Engineering a nanobody against a CYTH domain-containing protein

The target is a CYTH domain-containing protein from Gemmatimonadota.

Target sequence: MKFELATHLSPEEVIQKAEDYYREKTGLQVQERGDNRLEYSGAIGVAKIEAYRDHGHTAVHVETDRGVGYDVTDVTLRFLYSIPHV

Starting nanobody, numbered sequentially like the target: QVQLVESGGGSVQAGGSLRLSCAASGRSFSSNAYAWFRQAPGKERENVAVIGSVGGSTYYAESVKGRFTISRDNAKNTVYLQMNSLKPEDTAVYYCAALVADLTSSGYVKIKSYWGQGTQVTVSS

Co-folded model of the target and the binder:
Amino acid sequence: MKFELATHLSPEEVIQKAEDYYREKTGLQVQERGDNRLEYSGAIGVAKIEAYRDHGHTAVHVETDRGVGYDVTDVTLRFLYSIPHV
Amino acid sequence: QVQLVESGGGSVQAGGSLRLSCAASGRSFSSNAYAWFRQAPGKERENVAVIGSVGGSTYYAESVKGRFTISRDNAKNTVYLQMNSLKPEDTAVYYCAALVADLTSSGYVKIKSYWGQGTQVTVSS
């Protein structure tokens, strides 16, 4: 599934919070890291995070390989719920 | 589009219990996810628990796992947080949030959040 939200955090702050969250809370392992993107994978699935500036805020786009109700999607939604929204 | 009213906060001694309620009105209750957040003085707001729309799957912050239970009653449009074995570090303003997912024309699900005004929970030692 693909999710989006807007935040006043910088793209760099979003990526840092995602790294802390996924490493500490989920048990997923990093597969790819860039300046504005992360990919995680593990037994529960795959999560991809991108953050970039858009019209005076940061757009956060997330994709998971499973639908709502699957563990990877639910933990990813919790991450999105934990950051400030505009 | 969504209005939320929390209730059930108060003061309790450590080891005690409280049950928070969050009455929701507006857009379809059963299709939304709901969460409880809390904010202690001088700290950032943190997620406590999440309950999903489909299947009612739940998630808990590690600090409350085994002590807190989130639940929902779709017939009453109400979300609950049962808090047991309360500790002084649970002292905070507790917020209910509705997490509304809208499909955009780009095929992304846009997540919008709606918040209640909060209810104070104070746990004394």

All structures and binding outcomes described here are computational predictions, and none has been measured.

The first mutant, V109Y in the nanobody's CDR3, is predicted to bind better than the starting design. The starting nanobody cannot be placed on the target with confidence, so V109 has no reliable contacts for comparison. Y109 rests against target M1 and F3, and its backbone forms hydrogen bonds with the backbone of target K2 and E4. This pattern suggests that CDR3 pairs with the target's N-terminal strand, with the broad aromatic ring helping to hold it there. The mutant becomes the current lead.

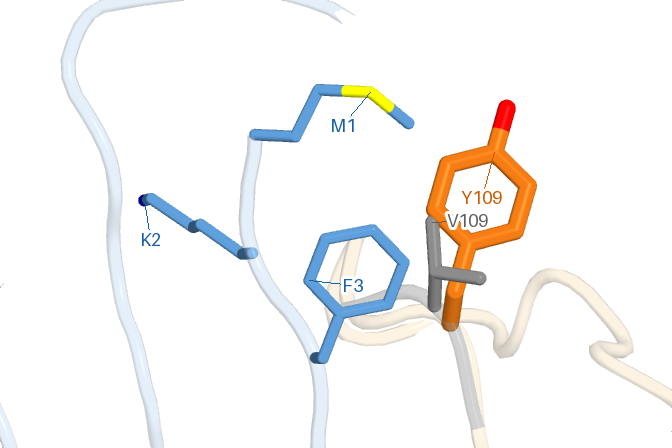
V109Y beside target M1, K2 and F3, with the old side chain in gray, the new one in orange and target residues in blue. Throughout, dashed lines are the polar contacts of just the one model drawn; some don't hold up in repeat predictions, and the text doesn't count them.

I111P, two positions along CDR3, is predicted to bind much more weakly than the current lead. I111 lies against the hydrophobic target residues F3 and L80 and makes a backbone hydrogen bond with target E4. With proline, the model no longer finds a dependable binding arrangement. Proline lacks an amide hydrogen and restricts the backbone, so it probably disrupts the strand pairing. Isoleucine stays.

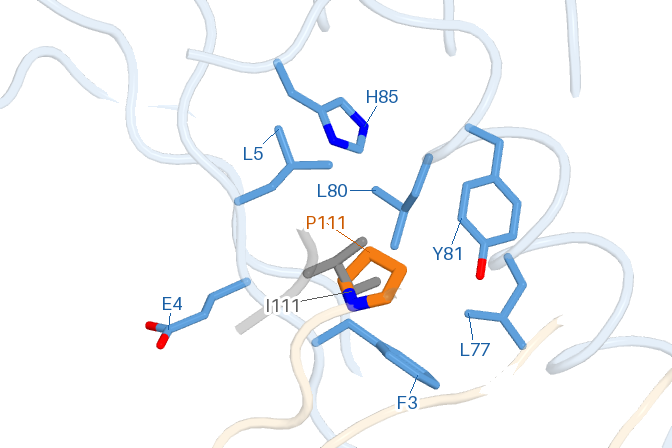
I111P with target F3, E4, L5, L77, L80, Y81 and H85.

The CDR3 substitution G107Q is predicted to be severely damaging. G107 only grazes target K2, yet the glutamine mutant has no reliable position on the target. So slight a contact does not explain the loss. Glycine may permit a bend in the loop that other residues resist, and it is retained.

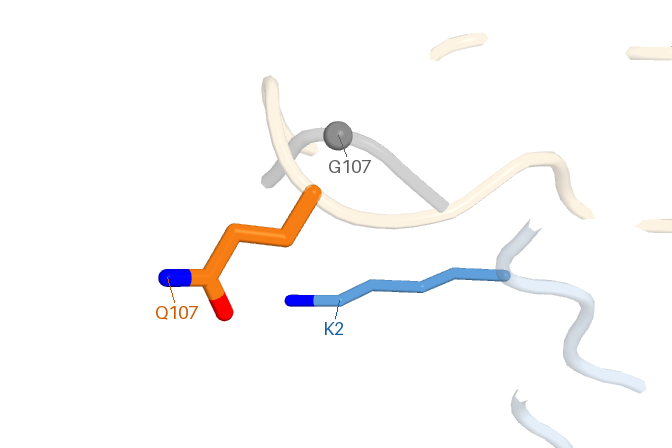
G107Q near target K2.

With Y109P, the nanobody is predicted to bind far worse. Y109 provides both a ring against target M1 and F3 and backbone hydrogen bonds to K2 and E4, whereas the proline mutant cannot be docked with confidence. Proline removes the aromatic surface and a backbone donor together, and either loss could matter. The current lead keeps its tyrosine.

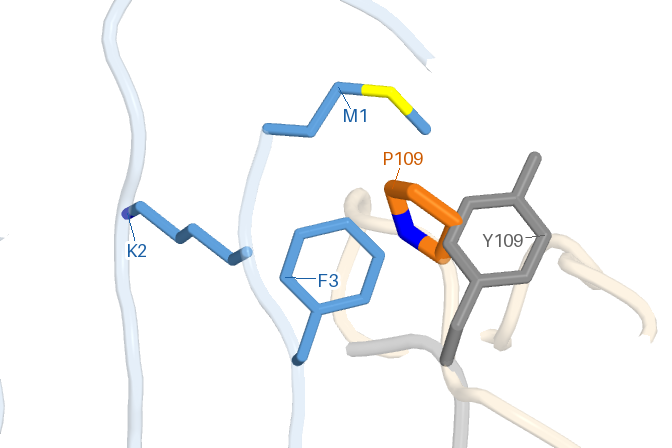
Y109P beside target M1, K2 and F3.

In CDR2, G52E is predicted to make the nanobody bind much more tightly. G52 has no consistent contact with the target, but E52 reaches Y81 on a target helix, lying against it and forming a hydrogen bond. Glutamate plausibly suits this site because its methylene groups can meet the ring while its carboxylate accepts a hydrogen bond from the tyrosine hydroxyl. The current lead now carries G52E+V109Y.

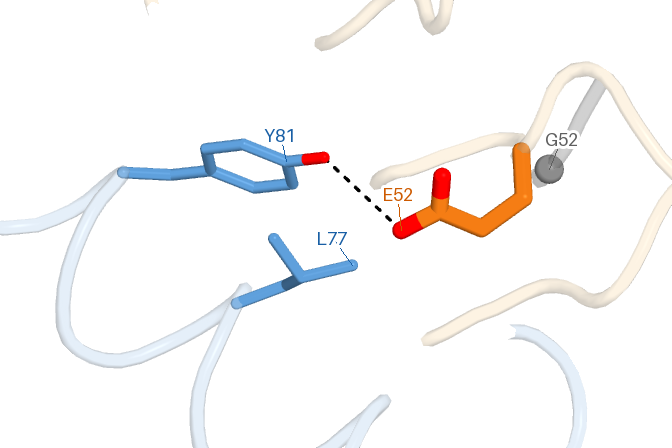
G52E with target L77 and Y81.

G107A is predicted to bind far more weakly than this lead. The glancing contact of G107 with target K2 again gives way to a complex that cannot be modelled reliably. Since even a methyl group has this effect, the length and polarity of glutamine are unlikely to explain the earlier result. The position probably needs glycine's backbone freedom or its lack of bulk, and G107 remains.

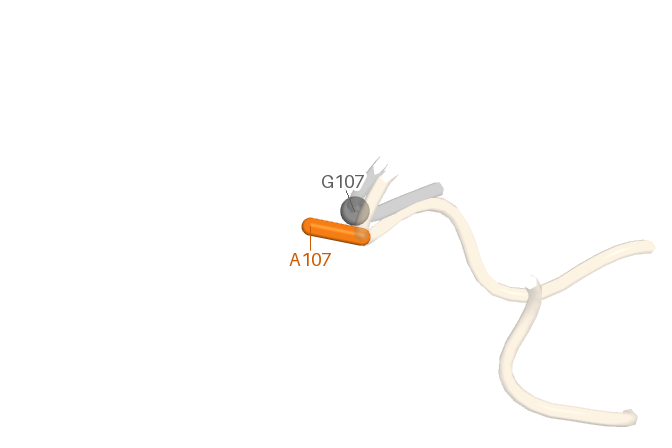
G107A, with no target residue close enough to be drawn.

L99F, near the start of CDR3, is predicted to be advantageous. L99 contacts target Y81, and F99 keeps that contact while extending to target H85. The larger, flat side chain appears well suited to these two rings. Elsewhere, nanobody V50 comes against target R78 and nanobody I111 loses contact with Y81, so some of the benefit may come from a resettling of the interface. The substitution is kept, making G52E+L99F+V109Y the current lead.

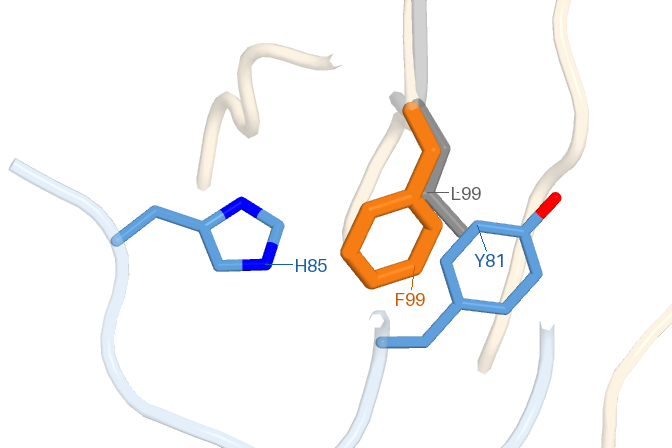
L99F with target Y81 and H85.

The CDR3 mutant T104I is predicted to bind worse. T104 only brushes target E4, while isoleucine makes fuller contact, and nanobody Y108 gains a hydrogen bond to target E63. However, nanobody V50 and V54 lose their respective contacts with target R78 and V68. A hydrocarbon side chain is a poor partner for a carboxylate, and the local gain may not repay the losses in CDR2. Threonine is kept.

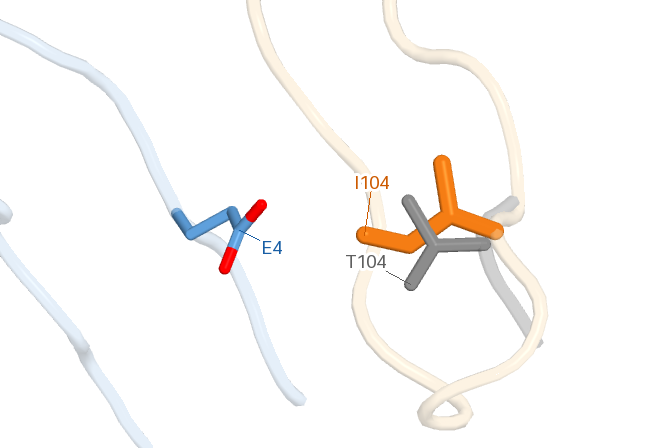
T104I beside target E4.

Weaker binding is predicted for I111M. Methionine preserves isoleucine's contacts with target F3 and L80 and the backbone bond to E4, and it also reaches L5, L77, Y81 and H85. Nanobody Y108 gains the hydrogen bond to target E63, but nanobody A33, V50 and V54 part from target Y81, R78 and V68, respectively. The longer side chain may be accommodated only by shifting the rest of the nanobody, so touching more of the target need not help. The current lead is unchanged.

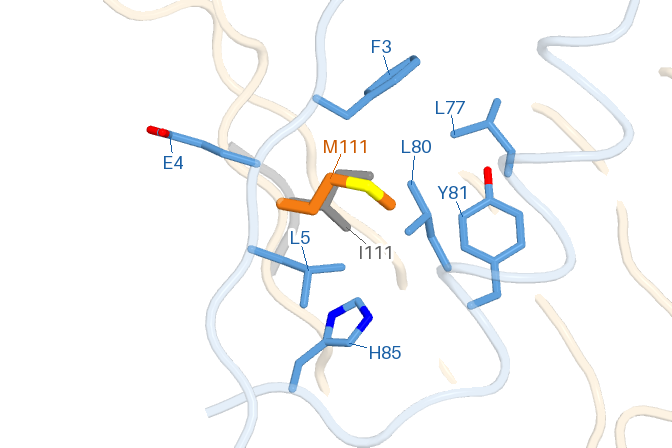
I111M among target F3, E4, L5, L77, L80, Y81 and H85.

Y108D, also in CDR3, is predicted to be damaging. Y108 spreads across target K2, F3, E4 and H61. Aspartate retains contact only with K2 and E4, and it places a negative charge close to that of E4. Charge repulsion is a likely cause, although this mutant alone cannot separate it from the loss of the ring. The substitution is dropped.

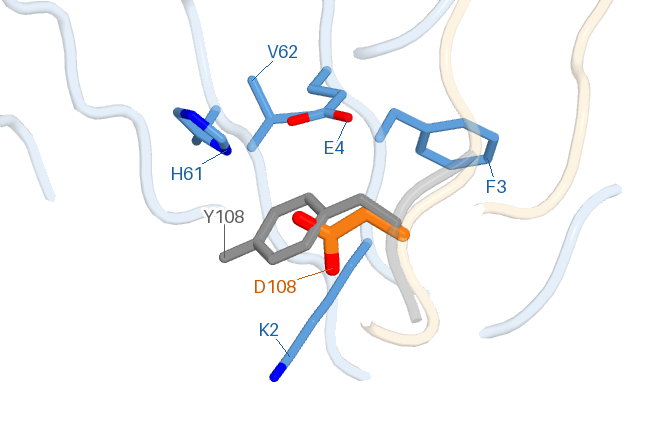
Y108D with target K2, F3, E4, H61 and V62.

Although chemically conservative, S113T in CDR3 is predicted to bind far worse. Serine and threonine both lie against target H85 and hydrogen-bond to it, so the local contacts offer no explanation. The differences appear in CDR2, where V50 loses target R78 and S57 loses its hydrogen bond to target D74. The added methyl group may alter how the loop sits and thereby tilt the nanobody. Serine is retained.

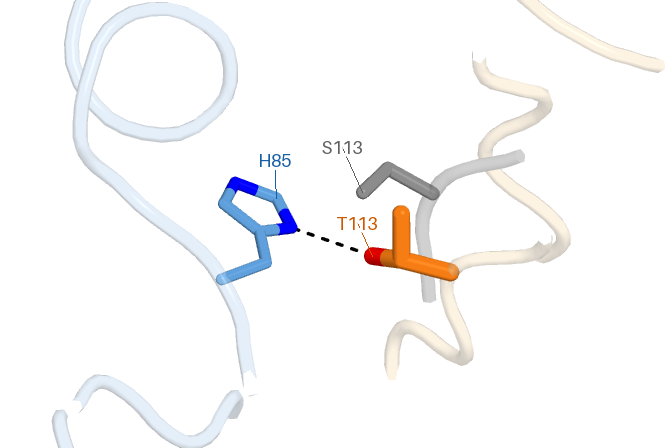
S113T beside target H85.

The I111N mutant is predicted to bind more weakly. Asparagine keeps the backbone hydrogen bond with target E4 but gives up isoleucine's contacts with F3 and L80. Nearby, nanobody S113 exchanges its side-chain hydrogen bond to target H85 for one made through its backbone. A polar amide is probably a poor fit for this hydrophobic patch, and backbone pairing alone does not seem to compensate. I111 stays in the current lead.

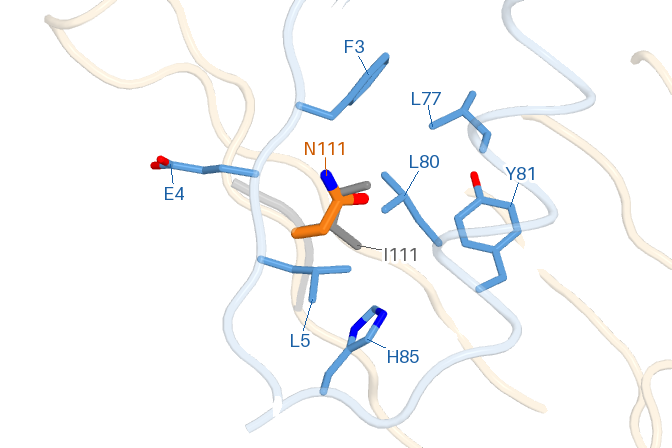
I111N with target F3, E4, L5, L77, L80, Y81 and H85.

Y108S is predicted to be tolerated, binding about as well as the current lead. Serine gives up tyrosine's contacts with target F3 and H61, but it still touches K2 and now hydrogen-bonds to E4. The ring thus appears dispensable when a small neutral residue can engage the glutamate, which points to charge as the main difficulty with Y108D. With no clear gain, tyrosine is kept.

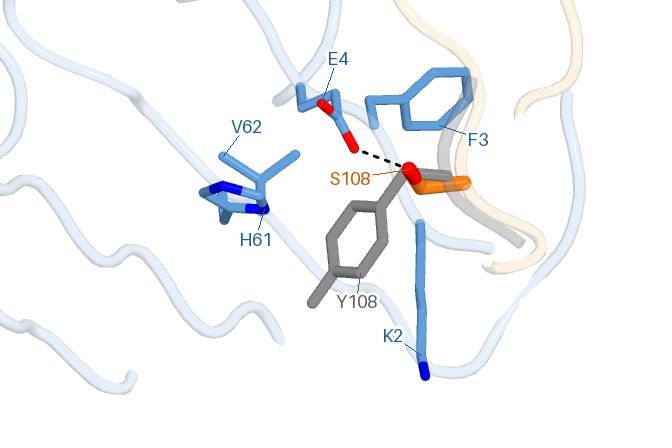
Y108S with target K2, F3, E4, H61 and V62.

The nanobody is predicted to bind worse with K112Y in CDR3. Lysine and tyrosine each make only marginal contact with target H85, so the ring gains little. Nanobody Y108 picks up the hydrogen bond to target E63, while nanobody V54 loses target V68. These small changes do not clearly account for the result, which may reflect an effect on loop shape or overall charge. Lysine remains.

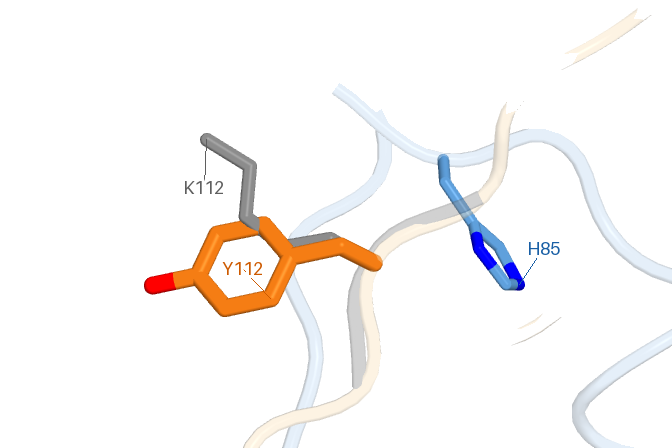
K112Y near target H85.

In CDR2, Y59E is predicted to be highly damaging. Y59 lies against target R78. Glutamate maintains contact and adds a salt bridge, while nanobody I111 regains target Y81, so the contacts alone would suggest an improvement. One possible explanation is that an aromatic face supports the arginine better than a flexible carboxylate, which must shed water to form its ion pair. The current lead keeps Y59.

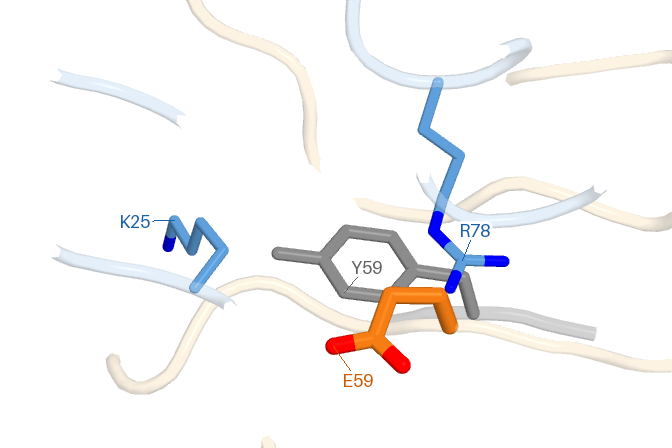
Y59E with target K25 and R78.

I111L is predicted to bind more weakly, even though it only moves a branch point. Leucine keeps target F3, L80 and the backbone bond with E4, and adds L5. As with methionine, nanobody Y108 gains target E63 while A33 and V54 lose Y81 and V68, and here the hydrogen bond from nanobody S57 to target D74 also disappears. Hydrophobicity alone is evidently not enough. Isoleucine's beta-branched shape, which favors an extended backbone, may let CDR3 and CDR2 engage together, and it is retained.

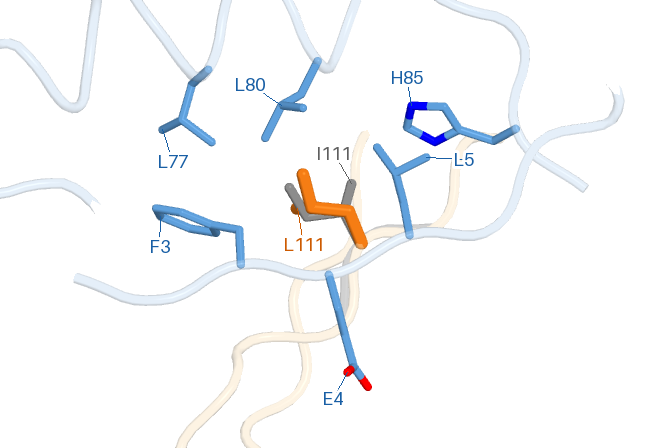
I111L with target F3, E4, L5, L77, L80 and H85.

The best design overall is G52E+L99F+V109Y. It is predicted to bind far better than the starting nanobody, and its interface is modelled with confidence.

Final sequence: QVQLVESGGGSVQAGGSLRLSCAASGRSFSSNAYAWFRQAPGKERENVAVIESVGGSTYYAESVKGRFTISRDNAKNTVYLQMNSLKPEDTAVYYCAAFVADLTSSGYYKIKSYWGQGTQVTVSS

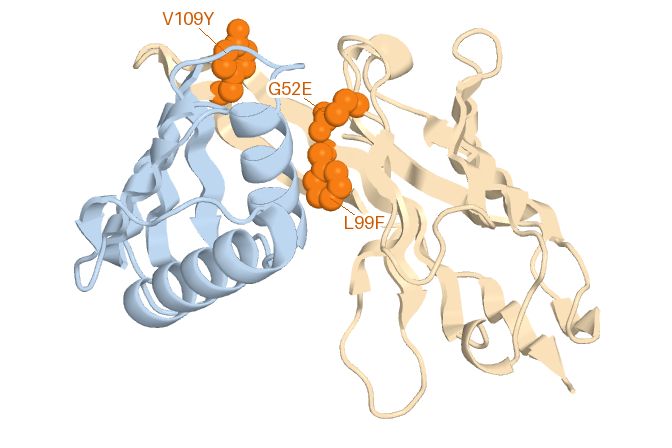
The final complex, with the target in pale blue, the nanobody in pale orange and side chains that differ from the start as orange spheres.

The predictions favor a binder that holds two parts of this target together. The first is the N-terminal strand, where nanobody residues 109 and 111 pair with the backbone of target K2 and E4. Here they favor tyrosine at 109 to cover target M1 and F3, isoleucine at 111 to fit against F3 and L80, and glycine at 107, probably to shape the loop. Position 108 accepts either tyrosine or serine beside target E4.

The second is the helical surface from target D74 to Y81, together with nearby H85. Nanobody A33, framework F37, V50, E52 and F99 surround Y81. The predictions favor a side chain at 52 that can reach and hydrogen-bond to it, as glutamate does despite lying near the like charge of target D74. They also favor phenylalanine at 99 to span Y81 and H85, serine at 113 beside H85, and tyrosine at 59 against R78.

The predictions disfavor proline at 109 or 111, even a small side chain at 107, a negative charge at 108 or 59, and extra bulk at 104, 112 or 113. They also argue against pursuing new CDR3 contacts at the expense of those that nanobody V50, V54 and S57 make with target R78, V68 and D74.